# Substitutions in a nanobody against a Flavobacterium META domain protein

Our starting design is a 115-residue nanobody, modelled with its CDR loops and part of its framework lying across strands and loops of a META domain-containing protein from Flavobacterium.

The target: MKKLIVLFILVLISSCKSGKPAEPQFTKTGALDGNWVLEFVSGGDMQTLYPGNAPTLFVDLKQNRASGKNGCNNYSGPITVVGNRLNFSENMISTKMFCPGEGEKTYMNAIQKVNAFDIGTDGKLVLISGDIVVMRFVKN

The starting nanobody: QVQLQESGGGLVQAGGSLRLSCAVSGITFSEAVMYWYRQAPGKQRELVAIIASNGRAFYADSAKGRFTISRDNTKNTVYLQMDNLKPEDTAVYYCNASRGSDDYWGQGTQVTVSS

This is the structural model for those sequences.
């Protein structure tokens, strides 16, 4: 019984380790920190959504918070970062200026879909839901 | 000195398939992040797919499940396999190579999907 359990555990460990997918580029967790400018969001055209200044994201990994502009209002709130996993709090707060168009809603809905990030060799930040690109940012 | 050359575009009926290629020279291809973008008439250029230098792929929602990005570092070439094509996929498709602050664009290849 114990030998079969140990063999089963060893086989599972070996199979998992030997068949592990290619390591993602998430080893750059610290590079997430800082200021980012949005250049792509799922669900709309950037020029139509943000005819003025593009939305921004400031990540503060010391405080586990994100803040920025959502196309109109300032927003802020907690984030959770563990390895490549990233979640924005459901209770993000924002200023309450009236803003015509769909830009603010599109941005705030998009960050709620995010469950992971990647930063490529080009220094660009991709916010992801599974393997769907939800948002992409350039460093400011 | 740096060249990106797209090929494989053309006219196809809805439901059909095309494979785009982009040959890259003048940079260290294995270190580049490769992108496919498209631009339909009267619209802004939009992201279609990303393939990182380590081969990890990401897709715009409109492409997921129909398009597959891949790369061959021995041929310095990125591909976009496009299946189940729809008239709304009609656009000029551009490849983009990005490494650090360097950003290079091809001239584009036309894809036209007739209904």
């Amino acid at each position: 019984m114990k030998k079969l359990i140990v063999l089963f555990i060893l086989v599972l460990i070996s199979s998992c380790k030997s068949g592990k997918p290619a390591e993602p580029q998430f080893t750059k967790t610290g590079a997430l920190d800082g200021n980012w400018v949005l250049e792509f969001v799922s669900g709309g055209d950037m020029q139509t959504l943000y005819p003025g200044n593009a939305p921004t994201l400031f990540v503060d990994l010391k405080q586990n918070r994100a803040s920025g502009k959502n196309g109109c209002n300032n927003y802020s709130g907690p984030i959770t970062v563990v390895g490549n996993r990233l979640n924005f709090s459901e209770n993000m707060i924002s200023t309450k200026m009236f803003c015509p168009g769909e830009g603010e809603k599109t941005y705030m809905n998009a960050i709620q879909k995010v469950n992971a990030f990647d930063i490529g060799t080009d220094g660009k930040l991709v916010l992801i839901s599974g393997d769907i690109v939800v948002m992409r940012f350039v460093k400011n | 000195q740096v060249q990106l050359q797209e090929s494989g575009g053309g006219l196809v009926q809805a439901g059909g398939s095309l494979r785009l290629s982009c040959a890259v020279s003048g940079i260290t291809f294995s270190e580049a992040v490769m992108y496919w973008y498209r631009q339909a008439p009267g619209k802004q250029r939009e992201l279609v797919a990303i393939i990182a230098s380590n081969g990890r792929a990401f897709y715009a929602d409109s492409a997921k499940g129909r398009f597959t990005i891949s790369r061959d570092n021995t041929k310095n070439t990125v591909y976009l396999q496009m299946d189940n094509l729809k008239p709304e996929d009609t656009a000029v498709y551009y490849c983009n190579a990005s490494r650090g602050s360097d950003d290079y664009w091809g001239q584009g290849t036309q894809v036209t999907v007739s209904s």

We number sequentially along each chain, without an antibody scheme. CDR1 and CDR3 meet the target's T121–D122 loop, and the nanobody's Y35 and Y37 reach target R136. CDR2 lies against target D118, I128, D131 and V133, while the framework adds contacts around target F40, Q47 and I132.

Every structure and outcome here comes from computer prediction, with nothing measured at the bench. We compare each mutant with the reference, meaning the best design so far.

## S53K and D103N

We begin with S53K in CDR2 and D103N in CDR3, and the mutant is a far poorer predicted binder. In the reference, S53 only grazes target T121, and D103 grazes target K124. The mutant cannot be placed reliably, and such faint contacts do little to explain why.

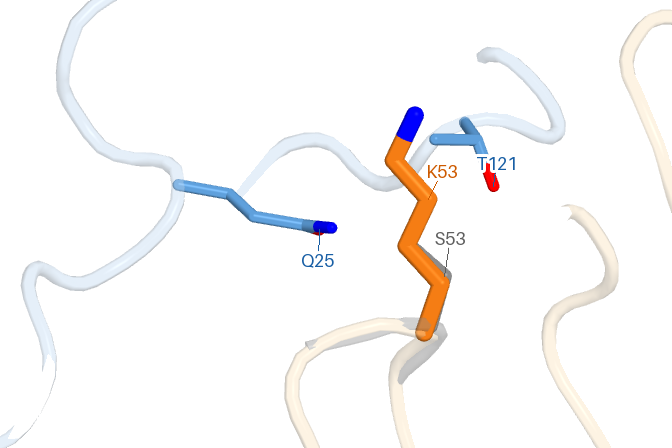
S53K overlaid on the reference pose near Q25 and T121, with the old side chain gray, the new one orange and target residues blue. In every panel, a dashed line is a polar contact in that particular model; a bond that most other predictions lack is treated as absent in the text.

## S98A

S98A, in CDR3, is predicted to be tolerated, with no real change. Serine hydrogen-bonds to target D122 and rests against it, whereas alanine keeps only the packing. The hydroxyl therefore seems dispensable, perhaps because the nanobody's Y35 also bonds to that aspartate. We keep the reference.

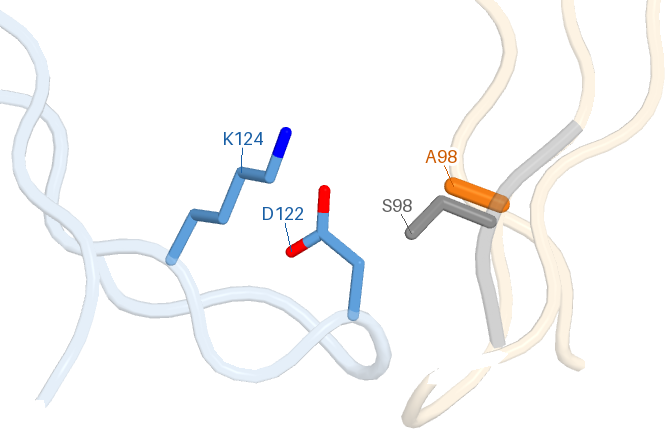
S98A beside target D122 and K124.

## A52V and R99K

Pairing A52V in CDR2 with R99K in CDR3 is predicted to be damaging. A52 has no consistent partner on the target, and R99 just brushes target T121 and D122. The mutant has no dependable pose, so we cannot tell whether the branched valine or the shorter basic side chain is responsible.

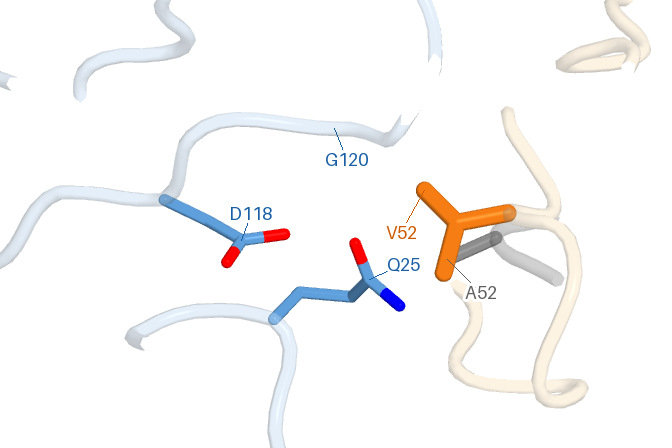
A52V near target Q25, D118 and G120.

## A52L

With A52L alone, we get a far better predicted binder. Where alanine made no lasting contact, leucine lies against D118 on a target strand. Its longer side chain probably fills space that a methyl group leaves empty. The gain comes even though the nanobody's K64 loses its packing and salt bridge with target D131. This mutant becomes the reference.

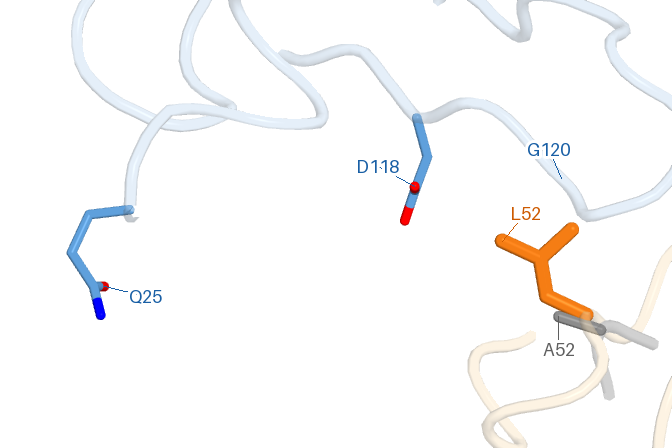
A52L with target Q25, D118 and G120.

## Y35K and R99K

Now take Y35K in CDR1 together with R99K: the prediction is that they are severely damaging. Y35 hydrogen-bonds to target D122 and leans on target R136, while R99 is peripheral. Lysine would replace that ring with a positive charge near an arginine, a plausible problem. But the mutant has no trustworthy pose, and R99K may contribute.

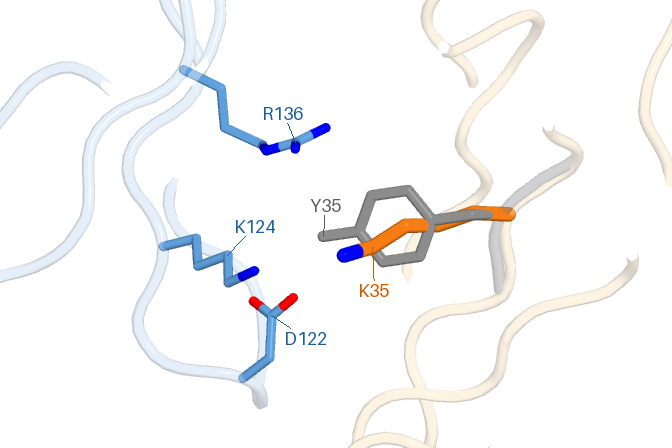
Y35K overlaid on the reference pose, among target D122, K124 and R136.

## F58R and S98A

F58R in CDR2, combined with S98A, gives a much poorer predicted binder. F58 rests on target D118, I128 and D131. Arginine keeps the I128 and D131 contacts and forms a salt bridge with D118, but the pose shifts. A98 again gives up the hydrogen bond to target D122.

Since S98A was tolerated alone, suspicion falls on the arginine. A salt bridge apparently cannot replace an aromatic ring on this partly hydrophobic surface.

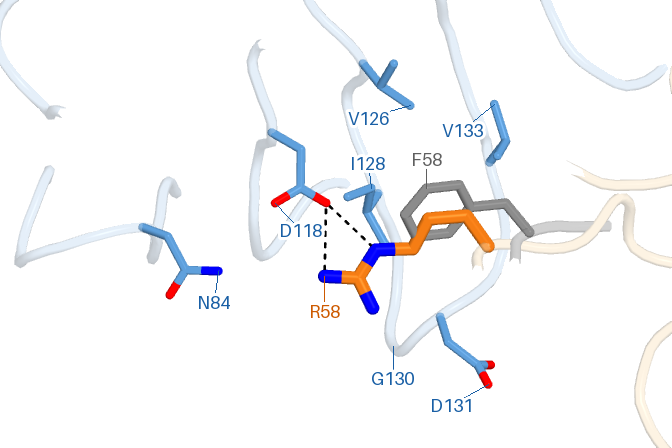
F58R among target residues including D118, V126, I128, D131 and V133.

## V33T and S98A

V33T in CDR1, again with S98A, is predicted to be advantageous. Valine simply sits against target G120 and D122. Threonine, similar in shape but carrying a hydroxyl, stays against D122 and hydrogen-bonds with target T121, including its backbone. A98 keeps its packing on D122 without serine's hydrogen bond.

S98A made no difference on an earlier reference, so the gain probably comes from threonine suiting this polar loop. We carry both substitutions forward.

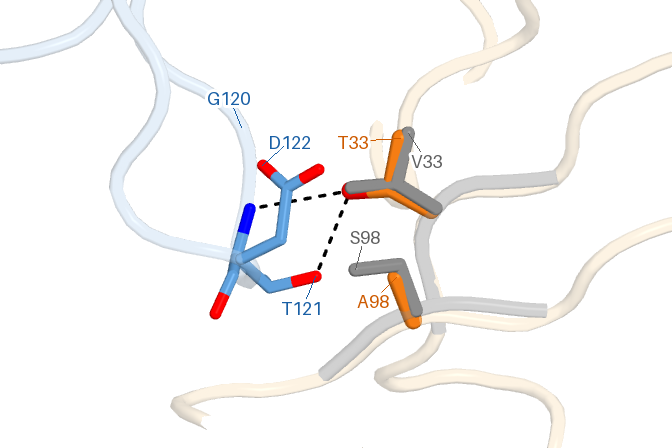
V33T and S98A beside target G120, T121 and D122.

## Y59H

In CDR2, Y59H leaves predicted binding about where it was. Both tyrosine and histidine make backbone-to-backbone hydrogen bonds with target D131 and V133, which would explain why the side chain matters little. Neighbouring F58 loses its contact with target V133 at no evident cost. The reference stands.

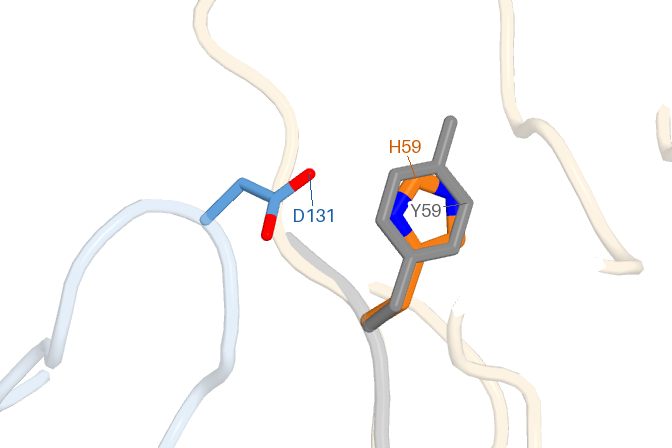
Y59H next to target D131.

## T33G and N54E

The mutant carrying T33G and the CDR2 substitution N54E is a far poorer predicted binder. Glycine removes the side chain that bonds to target T121 and nestles against D122. N54 only skims target F26 and D118, and glutamate would bring a negative charge near that aspartate. Either could hurt, and without a reliable pose we cannot separate them.

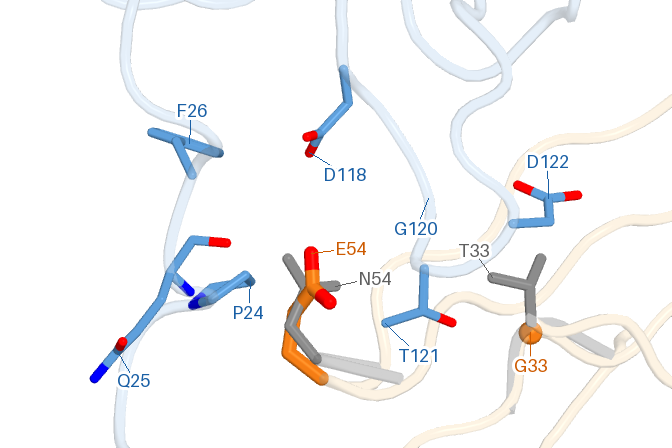
T33G and N54E overlaid on the reference pose, with target residues including F26, D118, T121 and D122.

## N54S and F58Y

N54S with F58Y makes a better predicted binder. Position 54 stays marginal, exchanging light contact with target F26 and D118 for light contact with P24. Tyrosine retains phenylalanine's packing on target I128, D131 and V133, and also rests against D118 and hydrogen-bonds to it. The nanobody's L52 now reaches target G120 as well.

Keeping the ring while adding a hydroxyl is an appealing explanation, although neither substitution is tested alone. Both enter the reference.

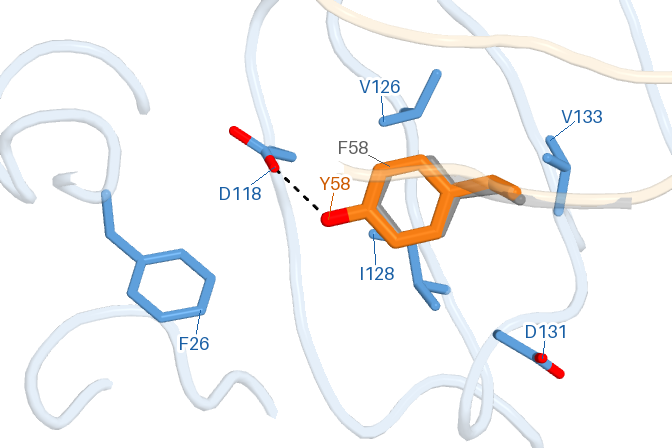
F58Y with target residues including D118, I128, D131 and V133.

## S54T and Y59P

Together, S54T and Y59P are predicted to be tolerated, without a gain. The faint contact at position 54 moves from target P24 to Q25. Proline, which has no backbone NH, keeps the main-chain bond with target V133 but loses the one with D131. The nanobody's Y58 also leaves D131, while its D61 picks up target I132, perhaps in compensation. We adopt neither substitution.

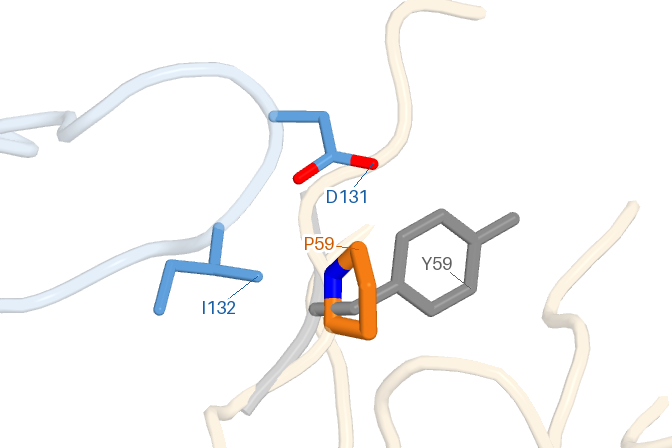
Y59P beside target D131 and I132.

## Y35F and S53D

For Y35F with S53D, the prediction is heavy damage. Phenylalanine lacks the hydroxyl that Y35 offers target D122. Aspartate puts a charge where S53 lightly meets target T121, on a loop that is already acidic. Both are possible causes, but the mutant finds no convincing pose to help us choose.

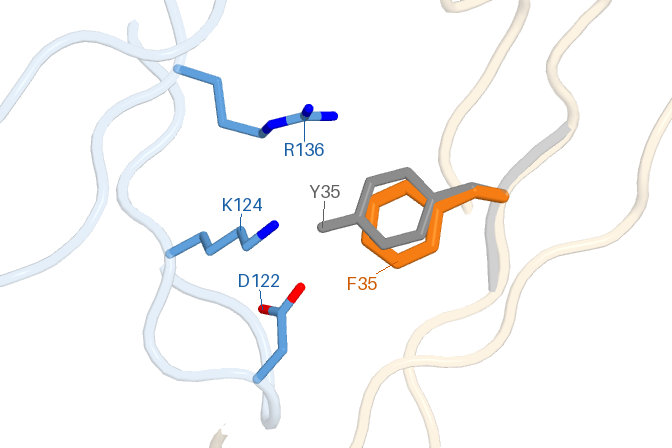
Y35F overlaid on the reference pose, near target D122, K124 and R136.

## Y35F and R56K

Y35F paired with R56K, in CDR2, is a much poorer predicted binder. Besides removing the Y35 hydroxyl, this replaces an arginine that lies along target P24 and F26 and forms a salt bridge with D118. Lysine keeps the charge but lacks the flat guanidinium group. Again the placement is unreliable. Every mutant that replaces Y35 has fared badly, which suggests that the tyrosine matters, though each carries a second substitution.

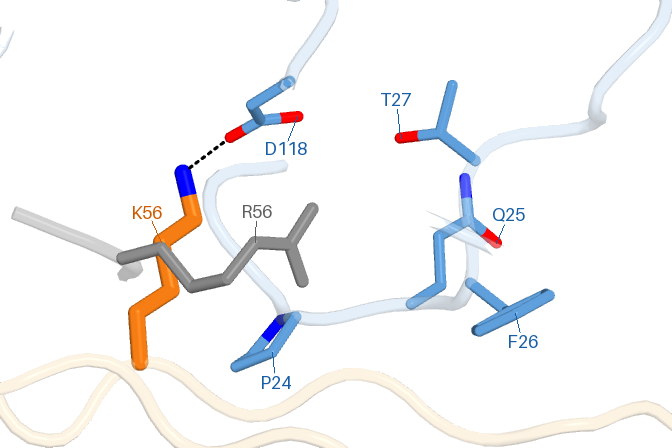
R56K near target P24, Q25, F26, T27 and D118.

## S54T

On its own, S54T is predicted to be neutral. Serine grazes target P24, and threonine grazes Q25 instead, so the extra methyl group seems to find little to do. This also suggests that Y59P was close to neutral in the earlier pair. Serine stays in the reference.

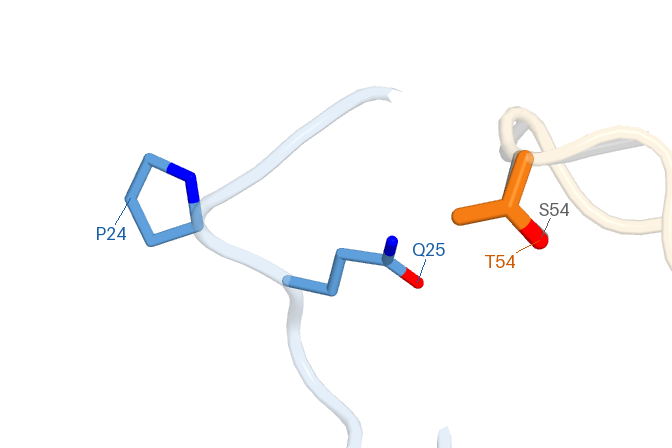
S54T beside target P24 and Q25.

## Y59F and R99A

Combining Y59F with R99A yields a poorer predicted binder. F59 preserves the backbone bonds with target D131 and V133, while A99 loses arginine's slight contact with target T121 and D122. The pose moves, the nanobody's R56 comes off target F26, and its G100 loses the backbone bond with T121.

Position 59 has accepted histidine and proline, so R99A is the likelier cause. Arginine may help hold CDR3 in place, though we never change it alone.

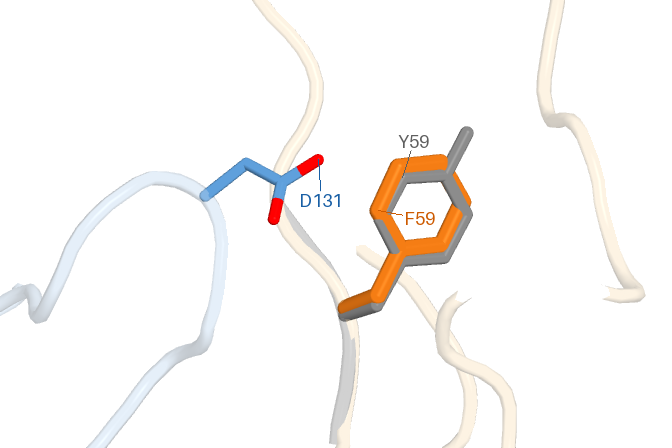
Y59F next to target D131.

## L52F and Y58F

L52F and Y58F together are predicted to be strongly damaging. F52 keeps leucine's contacts with target D118 and G120 and extends to I119 and V126. F58 stays on target I128 and V133 and gains V126, but loses D131 and all contact with D118, including the hydrogen bond. The nanobody's R56 also leaves target F26.

Phenylalanine at 58 was workable in earlier references, so crowding by the larger F52 may add to the loss of the hydroxyl. New contacts need not mean a better fit.

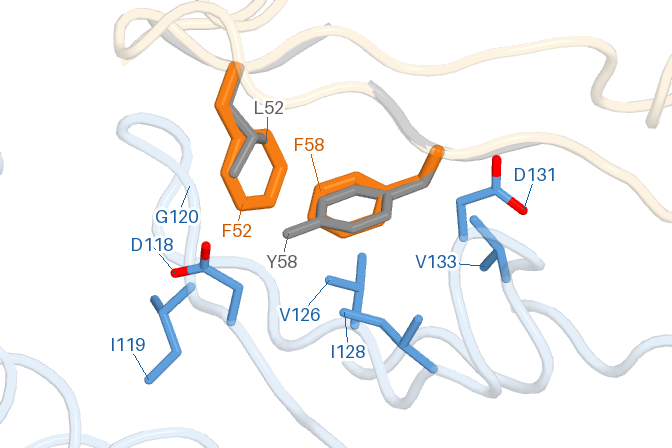
L52F and Y58F among target residues including D118, I119, G120, V126 and I128.

## The best design and what the target favors

Our best design carries V33T, A52L, N54S, F58Y and S98A. It is a far better predicted binder than the start, and its interface is modelled with confidence.

Its sequence: QVQLQESGGGLVQAGGSLRLSCAVSGITFSEATMYWYRQAPGKQRELVAIILSSGRAYYADSAKGRFTISRDNTKNTVYLQMDNLKPEDTAVYYCNAARGSDDYWGQGTQVTVSS

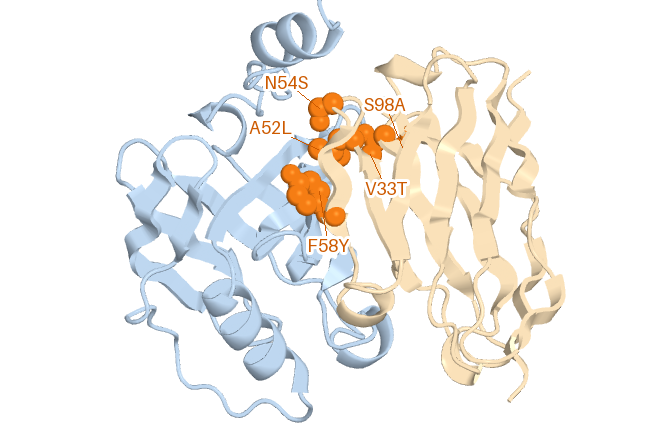
The final complex, with the target pale blue, the nanobody pale orange and side chains that differ from the start as orange spheres.

So what does this target want? At its T121–D122 loop, the predictions favor hydrogen-bonding side chains: threonine at nanobody position 33 and, probably, tyrosine at 35. Alanine suffices at 98. Around target D118, they favor leucine at 52, the clearest single gain, and an aromatic ring at 58, apparently best as tyrosine. Arginine looks worth retaining at 56 and 99, although that evidence comes only from paired substitutions.

Nanobody position 59 binds through its backbone in the models and accepts varied side chains, while 54 takes serine or threonine. The contacts of the nanobody's E31, Y37, Q44, L47, I50, K64 and G100 complete the interface, but those residues are never varied.

The predictions argue against arginine at 58 and, less directly, against phenylalanine at 52, glycine at 33, a charge at 53 or glutamate at 54. Overall, they favor snug side chains and well-placed hydroxyls over added bulk or charge.